# Designing a minibinder against Glr2124

The target is the Glr2124 protein from Gloeobacter, or possibly one domain of it.

Target sequence: MGKHADGGAMSELREQLQQMVDEAQWPDLTIHALNGRVIMVSRALKLVEVGEALVGDDTARFTVWLERGMLYKPTEAEIHERNRTAHRYEALIVRPFVLVHDHGLESAVL

Starting binder sequence: MTPEEARRALERYAAMNAWYRRSGLDPGERPSAALRPEYDEELRALGFADEADYERDIDEFLDYLERKAAQ

Predicted complex (target, then binder):
């Protein structure tokens, strides 16, 4: 039996990861994407869920998401196309990956 | 890389993130020079010859994801 669940550790991990989620512009992400480290994450998932699964050793959940196509690596063509669109992104760095949400063109920026 | 190999790769990546936490590093933080020997030792404990081997493993995993996305 473990010590008192450092359930604080899991809660702290989730809070830490949430605080690390940041707005991103695709040009800032391009270096990571060209180095092959970007994983695009389905809007059905929260970035912190994916990060928590990776950091918290819940690889079974991560694998299920991969098999369902909810996580994917953008192609080189996609990377270059995204440089030309004004999408809003959020990113979370969990080494060795950068997890990215595409929130679409719902920008009031014209 | 097979689905089983991808799961094992993820387990090793998770182990490195656990090492980051034990070492006081955020998941995105780069290890300092002072932590380099311990970082290298952890990689070896996980079965990587060195950081270059770890980086190749990551590349193979991401190639696997790319193939999955093309289906």
């Amino acid at each position: 039996m473990g010590k008192h669940a450092d359930g604080g550790a899991m809660s702290e991990l989730r809070e830490q990861l949430q605080q690390m989620v940041d707005e991103a512009q695709w040009p800032d992400l391009t270096i990571h994407a060209l180095n092959g480290r970007v994983i695009m994450v389905s809007r059905a998932l929260k970035l912190v869920e994916v990060g928590e699964a990776l950091v918290g050793d819940d690889t079974a959940r991560f694998t299920v998401w991969l098999e369902r196509g909810m996580l994917y690596k953008p192609t080189e063509a996609e990377i270059h196309e995204r440089n030309r669109t004004a999408h809003r992104y959020e990113a979370l760095i969990v080494r060795p990956f950068v997890l990215v949400h595409d929130h679409g063109l719902e920008s009031a920026v014209l | 890389m097979t689905p089983e190999e991808a799961r094992r790769a993820l387990e090793r990546y998770a182990a490195m993130n656990a090492w980051y936490r034990r070492s006081g590093l955020d998941p995105g933080e780069r290890p300092s020079a002072a932590l380099r020997p311990e970082y290298d030792e952890e990689l070896r404990a996980l079965g990587f010859a060195d950081e270059a081997d770890y980086e190749r493993d990551i590349d193979e995993f991401l190639d696997y994801l790319e193939r999955k996305a093309a289906q």

All structures and binding changes here come from computer predictions, not laboratory measurements.

## Helices 1 and 3 and the target's Arg37

Q: What happens when the binder changes alanine 14 to leucine, leucine 35 to alanine and aspartate 59 to glutamate? In the starting design, our first reference, Ala14 grazes the target's Leu54, Val55 and Asp57, Leu35 has no stable contact, and Asp59 forms a salt bridge with target Arg37.

A: The combination is predicted to weaken binding greatly, and no reliable complex emerges. Leucine may crowd position 14, though any of the mutations could be responsible.

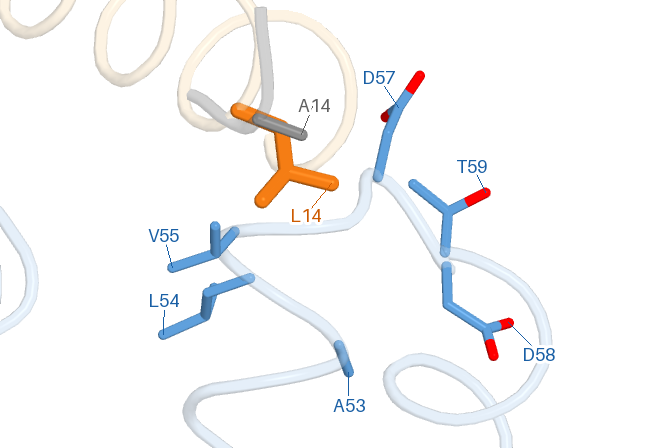
Alanine 14 to leucine, with the old side chain gray, the new one orange, and target residues including Leu54, Val55 and Asp57 blue. Dashes in these pictures mark polar contacts in a single prediction; only those that persist from model to model count as bonds in the text.

Q: What about isoleucine 58 to valine alone? This helix 3 residue rests against the target's Arg37 and Pro96.

A: It is predicted to be harmless, and the reference stays. Valine reaches both partners, so isoleucine's extra carbon appears dispensable.

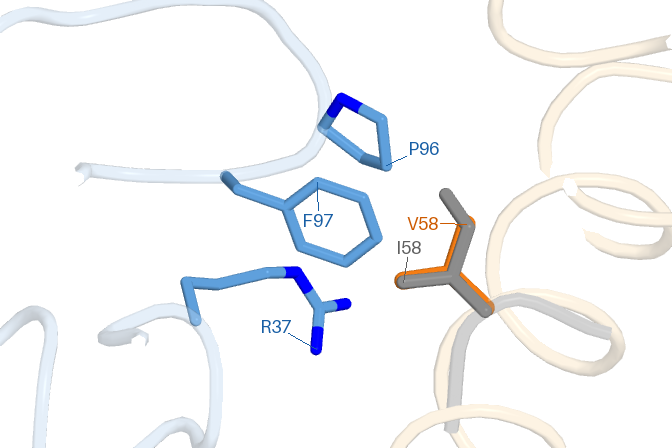
Isoleucine 58 to valine, beside target Arg37, Pro96 and Phe97.

Q: How do arginine 7 to lysine, arginine 21 to glycine and isoleucine 58 to histidine fare? The helix 1 arginines touch target Thr63 and Leu13 respectively, while Ile58 meets target Arg37 and Pro96.

A: Predicted affinity is far lower. The binder's placement becomes uncertain, perhaps because glycine removes a packing side chain or histidine's polar ring fits poorly against proline.

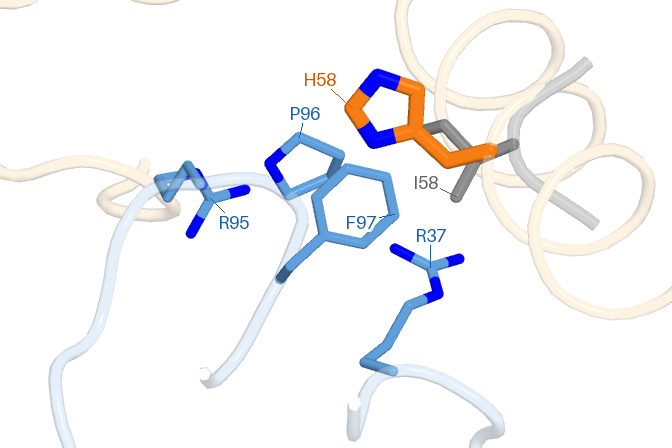
Isoleucine 58 to histidine, overlaid on the reference near target Arg37 and Pro96.

Q: What follows from glutamate 29 to tryptophan, isoleucine 58 to asparagine and leucine 62 to tryptophan? The binder's loop residue Glu29 brushes target Arg95, while Ile58 and Leu62 together cover target Arg37, Lys73, Pro96 and Phe97.

A: This design is predicted to impair binding and is dropped. It has no dependable binding geometry, but a polar amide and a bulky ring may be poor substitutes for two aliphatic side chains.

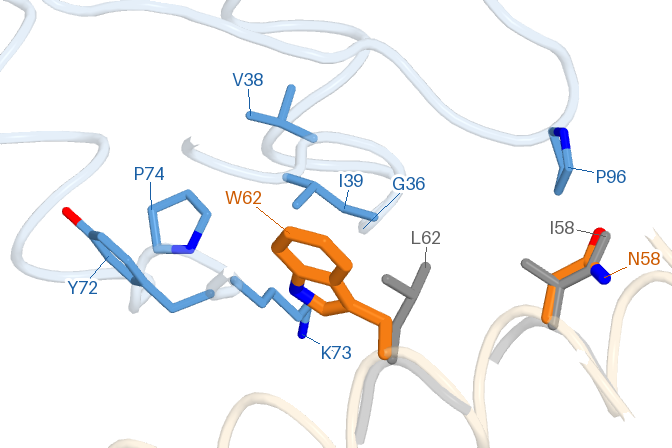
Leucine 62 to tryptophan and isoleucine 58 to asparagine, overlaid on the reference near target Gly36, Lys73 and Pro96.

## Around the target's Ile93, Arg95 and Lys73

Q: What is the effect of aspartate 26 to serine, glycine 28 to aspartate and glutamate 66 to asparagine? In the binder's loop, Asp26 hydrogen bonds to target Gln16, and Gly28 skims target Met20, Ile93 and Arg95. On helix 3, Glu66 forms a salt bridge with target Lys73.

A: These mutations are predicted to strengthen binding greatly, and the design becomes the reference. Ser26 has no consistent partner, but Asp28 packs against target Ile93. Asn66 lies against target Lys73, which now pairs with binder Asp63, and binder Phe61 and Tyr64 gain contacts with target Phe62 and Leu66. Closer packing may outweigh the lost hydrogen bond, though no single mutation can be credited.

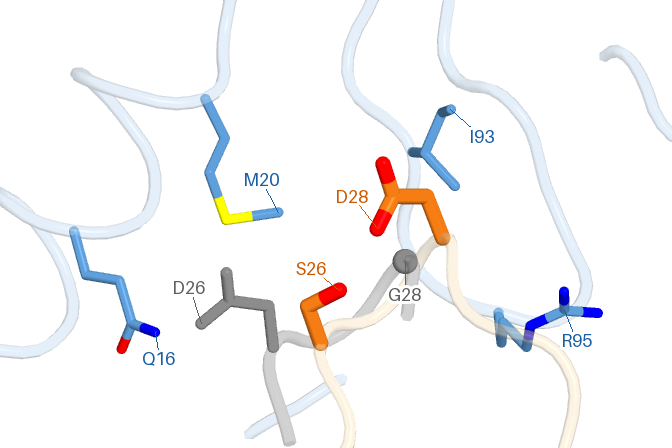
Glycine 28 to aspartate and aspartate 26 to serine, with target Gln16, Met20, Ile93 and Arg95.

Q: How about tyrosine 20 to arginine, isoleucine 58 to valine and leucine 62 to isoleucine? Tyr20, on helix 1, hydrogen bonds to target Arg95. Ile58 touches target Arg37 and Pro96, and Leu62 touches target Gly36, Arg37, Ile39, Lys73 and Phe97.

A: Predicted affinity is higher, so all three carry forward. Val58 adds target Phe97, Ile62 releases target Arg37, and binder Arg20 and Arg30 lie against target Arg95 despite sharing its charge. A better fit along helix 3 may offset that repulsion.

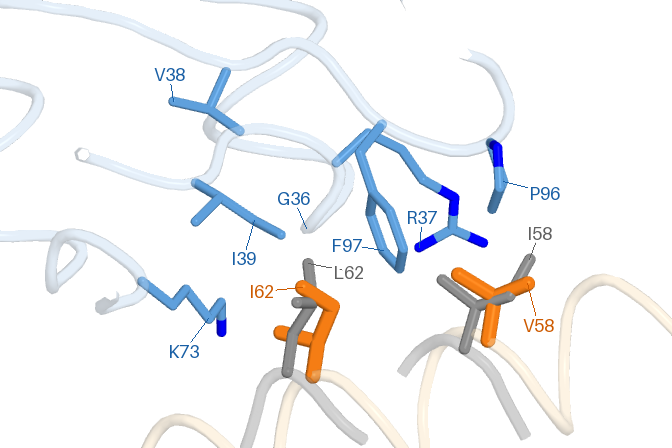
Leucine 62 to isoleucine and isoleucine 58 to valine, facing target Arg37, Ile39, Pro96 and Phe97.

Q: What do aspartate 28 to proline, glutamate 55 to lysine and alanine 69 to glycine do? Asp28 contacts target Met20 and Ile93, and its backbone hydrogen bonds to target Arg95. On helix 3, Glu55 forms a salt bridge with target Arg37, and Ala69 touches target Tyr72.

A: They are predicted to be very harmful, leaving no trustworthy arrangement. Lysine probably repels Arg37, and proline could disturb the loop's backbone bonding.

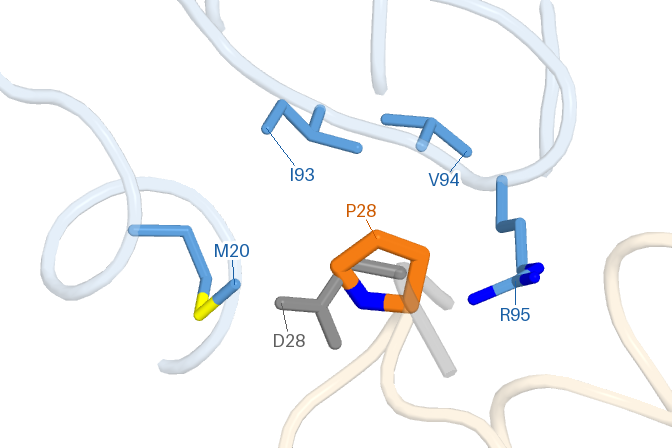
Aspartate 28 to proline, near target Met20, Ile93 and Arg95.

## The interface edge and the surface beyond

Q: Does arginine 8 to alanine matter? This helix 1 residue makes no lasting contact with the target.

A: It is predicted to weaken binding sharply and is not kept. Alanine makes no contact either. Binder Glu55 loses a backbone hydrogen bond to target Arg37, but the contacts do not really explain so large an effect.

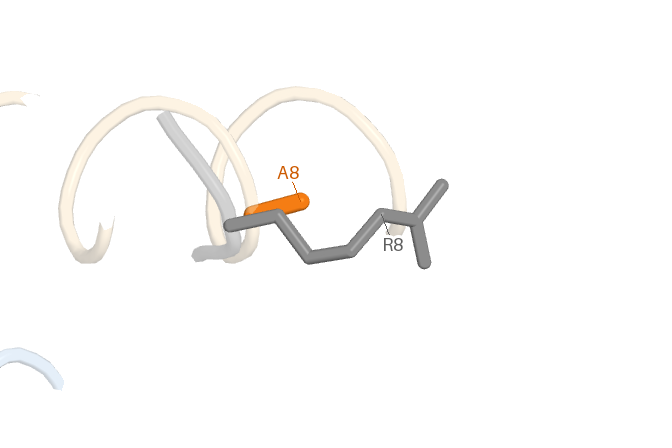
Arginine 8 to alanine, with no target residue close enough to draw.

Q: And alanine 45 to arginine? Ala45 sits on helix 2, also without a regular target partner.

A: Predicted affinity is about the same, so the reference stands. Binder Tyr64 loses touch with target Leu66, but the arginine stays off the interface, which probably explains the tolerance.

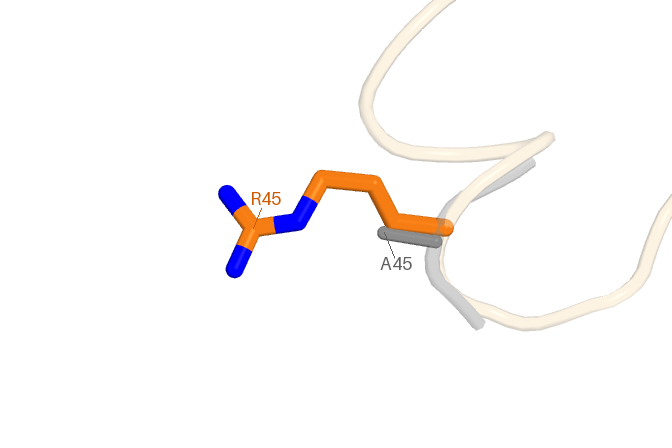
Alanine 45 to arginine, with no target residue in drawing range.

Q: What if arginine 8 to alanine comes with alanine 15 to glycine and aspartate 59 to alanine? Neither helix 1 residue engages the target, while Asp59 pairs with target Arg37.

A: The trio is predicted to improve binding and enters the reference. None of the new residues holds a target contact, but binder Ala14 now meets target Leu54, and binder Asn17 hydrogen bonds to that leucine's backbone. Helix 1 may have settled differently. The effect of Ala8 seems to depend on its company, and the Glu55 backbone bond disappears here too, so its loss alone hardly explains the earlier drop.

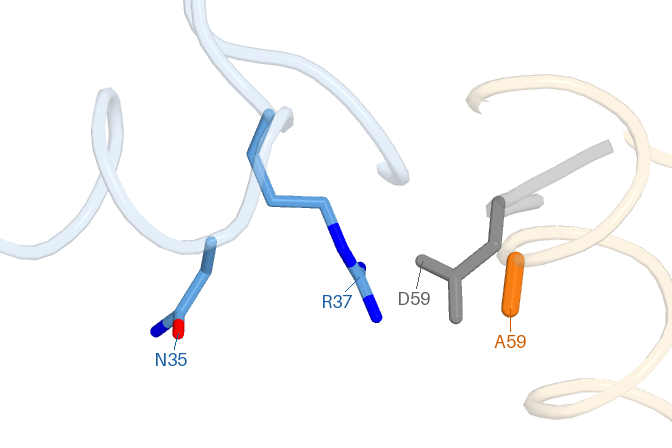
Aspartate 59 to alanine, beside target Asn35 and Arg37.

## The target's Arg95 and Leu54

Q: What comes of arginine 30 to methionine? This loop arginine lies against target Arg95, placing two positive charges together.

A: The mutation is predicted to be helpful and is carried forward. Methionine keeps the contact without the charge, so relief of repulsion is the likely reason.

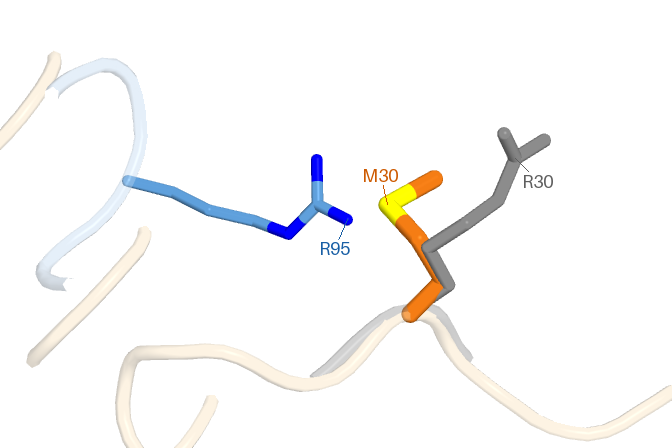
Arginine 30 to methionine, next to target Arg95.

Q: How does asparagine 17 to glutamine compare? From helix 1, Asn17 hydrogen bonds to the backbones of target Leu54 and Arg95 and touches target Val55.

A: Predicted affinity is lower. Glutamine keeps the Arg95 bond and packs against target Leu54, Val55 and Val94, but loses the Leu54 bond. Binder Ala14 and Arg21 also slip off target Leu54 and Leu13. The shorter amide seems better sized to bridge the two backbones.

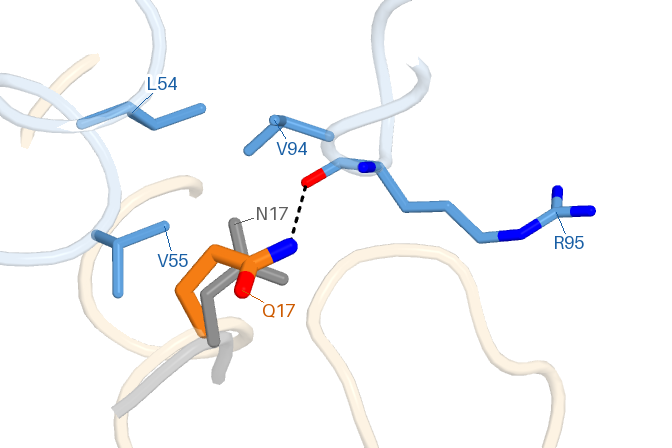
Asparagine 17 to glutamine, among target Leu54, Val55, Val94 and Arg95.

Q: What about methionine 30 to tyrosine, asparagine 66 to histidine and lysine 68 to asparagine? Met30 leans on target Arg95, Asn66 hydrogen bonds to target Lys73, and Lys68, late in helix 3, has no fixed partner.

A: The design is predicted to impair binding severely. Tyr30 still meets Arg95, His66 bonds to the Lys73 backbone and reaches target Thr75, and Asn68 grazes target Leu66. However, helix 1 loses its contacts with target Leu54 and Leu13, suggesting that the larger rings may shift the binder.

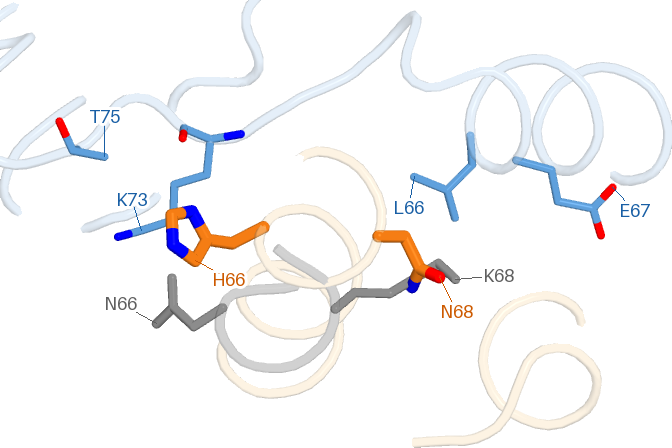
Asparagine 66 to histidine and lysine 68 to asparagine, with target Leu66, Lys73 and Thr75.

Q: Where do glutamate 11 to threonine, asparagine 17 to leucine and leucine 25 to serine lead? Glu11 on helix 1 and Leu25 in the loop only brush target Thr59 and Gln16 respectively, while Asn17 bridges the target's Leu54 and Arg95 backbones.

A: They are predicted to be very harmful, and the complex cannot be modelled with confidence. Leucine's side chain cannot make asparagine's hydrogen bonds, a plausible cause that this design does not isolate.

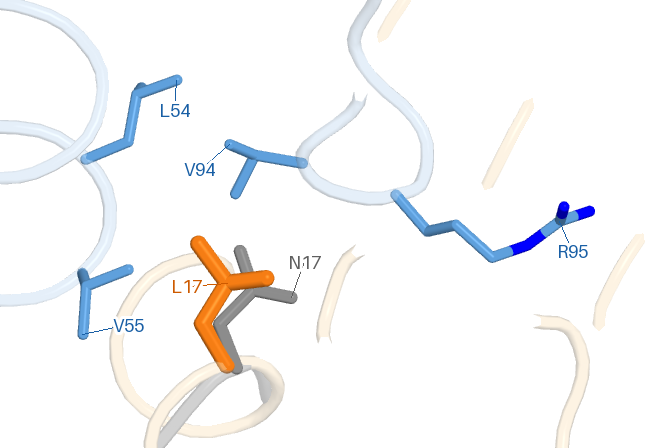
Asparagine 17 to leucine, near target Leu54, Val55 and Arg95.

## The target's Thr63, Gly36 and Pro96

Q: What results from arginine 7 to asparagine, glutamate 29 to arginine and isoleucine 62 to asparagine? Arg7 and Glu29 lightly touch target Thr63 and Arg95 respectively, and Ile62 sits against target Gly36 and Lys73.

A: This set is predicted to weaken binding. Asn7 hydrogen bonds to Thr63 and Asn62 to the Gly36 backbone, while Arg29 stays marginal. Yet binder Val58 leaves target Arg37, and binder Asn66 loses its bond to Lys73. The new polar contacts may not repay the loss of a hydrophobic side chain.

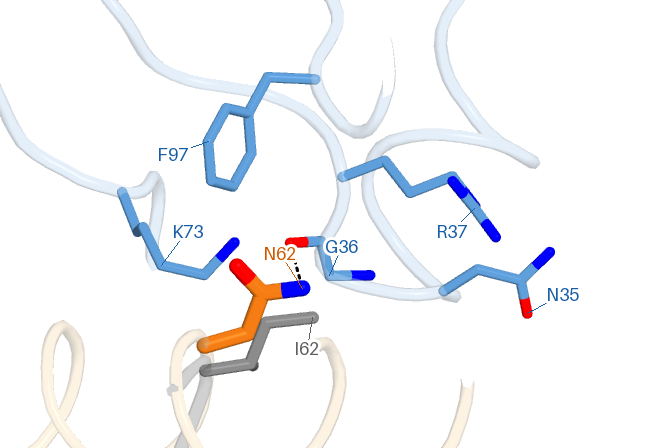
Isoleucine 62 to asparagine, beside target Gly36, Arg37 and Lys73.

Q: How do arginine 7 to phenylalanine, glutamate 11 to glutamine and leucine 25 to methionine fare? The original residues just skim target Thr63, Thr59 and Gln16 respectively.

A: Predicted affinity is much lower, with no convincing docked structure. Such faint original contacts do not explain the drop.

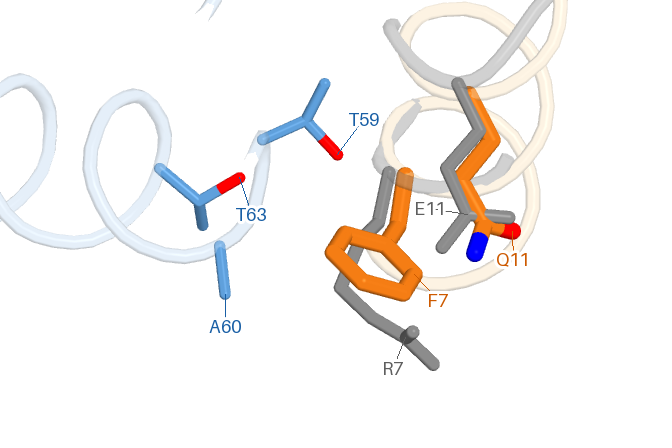
Arginine 7 to phenylalanine and glutamate 11 to glutamine, overlaid on the reference near target Thr59, Ala60 and Thr63.

Q: What does tyrosine 54 to phenylalanine do? This helix 3 residue makes only glancing contact with target Arg95 and Pro96.

A: Removing the hydroxyl is predicted to impair binding greatly. Phe54 has no persistent contact, although binder Glu11 and Tyr13 gain target Thr59 and Phe97. The hydroxyl might support the binder's own shape, but the contacts leave the cause unclear.

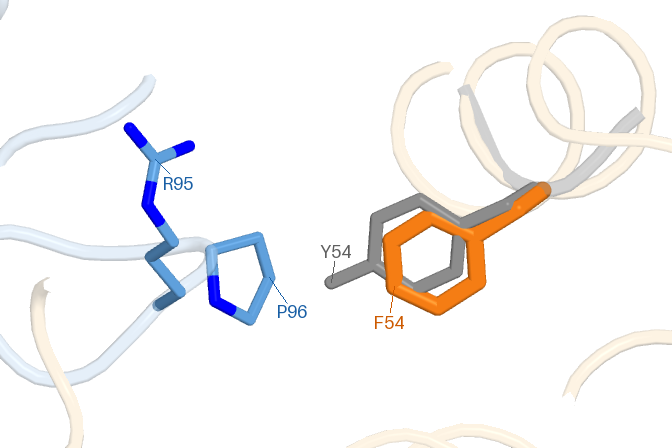
Tyrosine 54 to phenylalanine, near target Arg95 and Pro96.

Q: What happens with aspartate 28 to glycine, methionine 30 to arginine and valine 58 to isoleucine, all restoring starting residues? Asp28 contacts target Met20, Ile93 and Arg95, Met30 also meets Arg95, and Val58 touches target Arg37 and Pro96.

A: The reversal is predicted to be very harmful, and the reference is retained. The binding geometry is uncertain, but glycine probably gives up loop packing while arginine restores the repulsion.

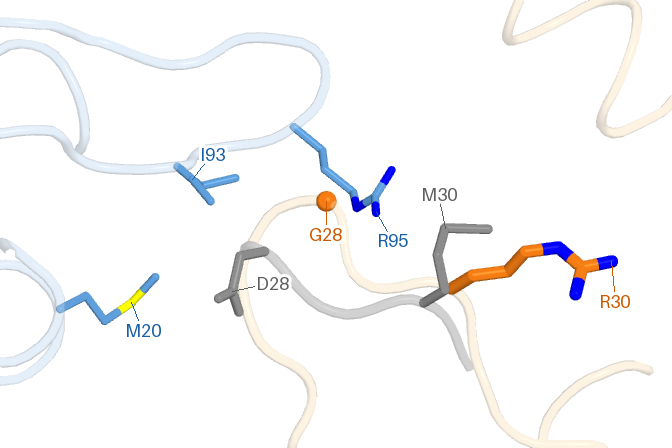
Aspartate 28 to glycine and methionine 30 to arginine, overlaid on the reference near target Met20, Ile93 and Arg95.

## The whole interface

The best design is the reference that arises from arginine 30 to methionine. Its interface is confidently modelled, and its predicted affinity is far higher than the starting design's.

Final sequence: MTPEEARAALERYAGMNAWRRRSGLSPDEMPSAALRPEYDEELRALGFADEADYERDVAEFIDYLNRKAAQ

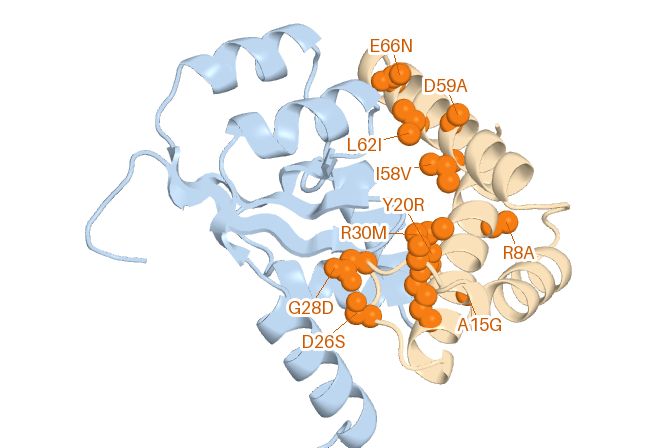
The final complex, with the target pale blue, the binder pale orange and side chains that differ from the start as orange spheres.

The predictions favor a binder that grips the target's Ile93 to Phe97 stretch with two helices and a loop. On helix 1, they favor asparagine at 17 to bridge the target's Leu54 and Arg95 backbones, and probably a small residue at 14. Binder Leu10, Tyr13 and Arg21 add packing against target Phe62, Pro96 and Leu13 respectively.

In the binder's loop, Pro27 and Asp28 supply packing and backbone hydrogen bonds, and a neutral, flexible methionine at 30 suits target Arg95. On helix 3, the predictions favor modest aliphatic side chains at 58 and 62, Glu55 opposite target Arg37, and Asn66 beside target Lys73, with Phe61 and Leu65 extending the hydrophobic face.

They disfavor lengthening Asn17, placing arginine at 30 or removing the hydroxyl of Tyr54. Polar residues at 58 or 62, lysine at 55 and proline at 28 also look risky, though they appear only in combinations. Even positions off the interface, such as binder residue 8, can shift predicted affinity and need checking in context.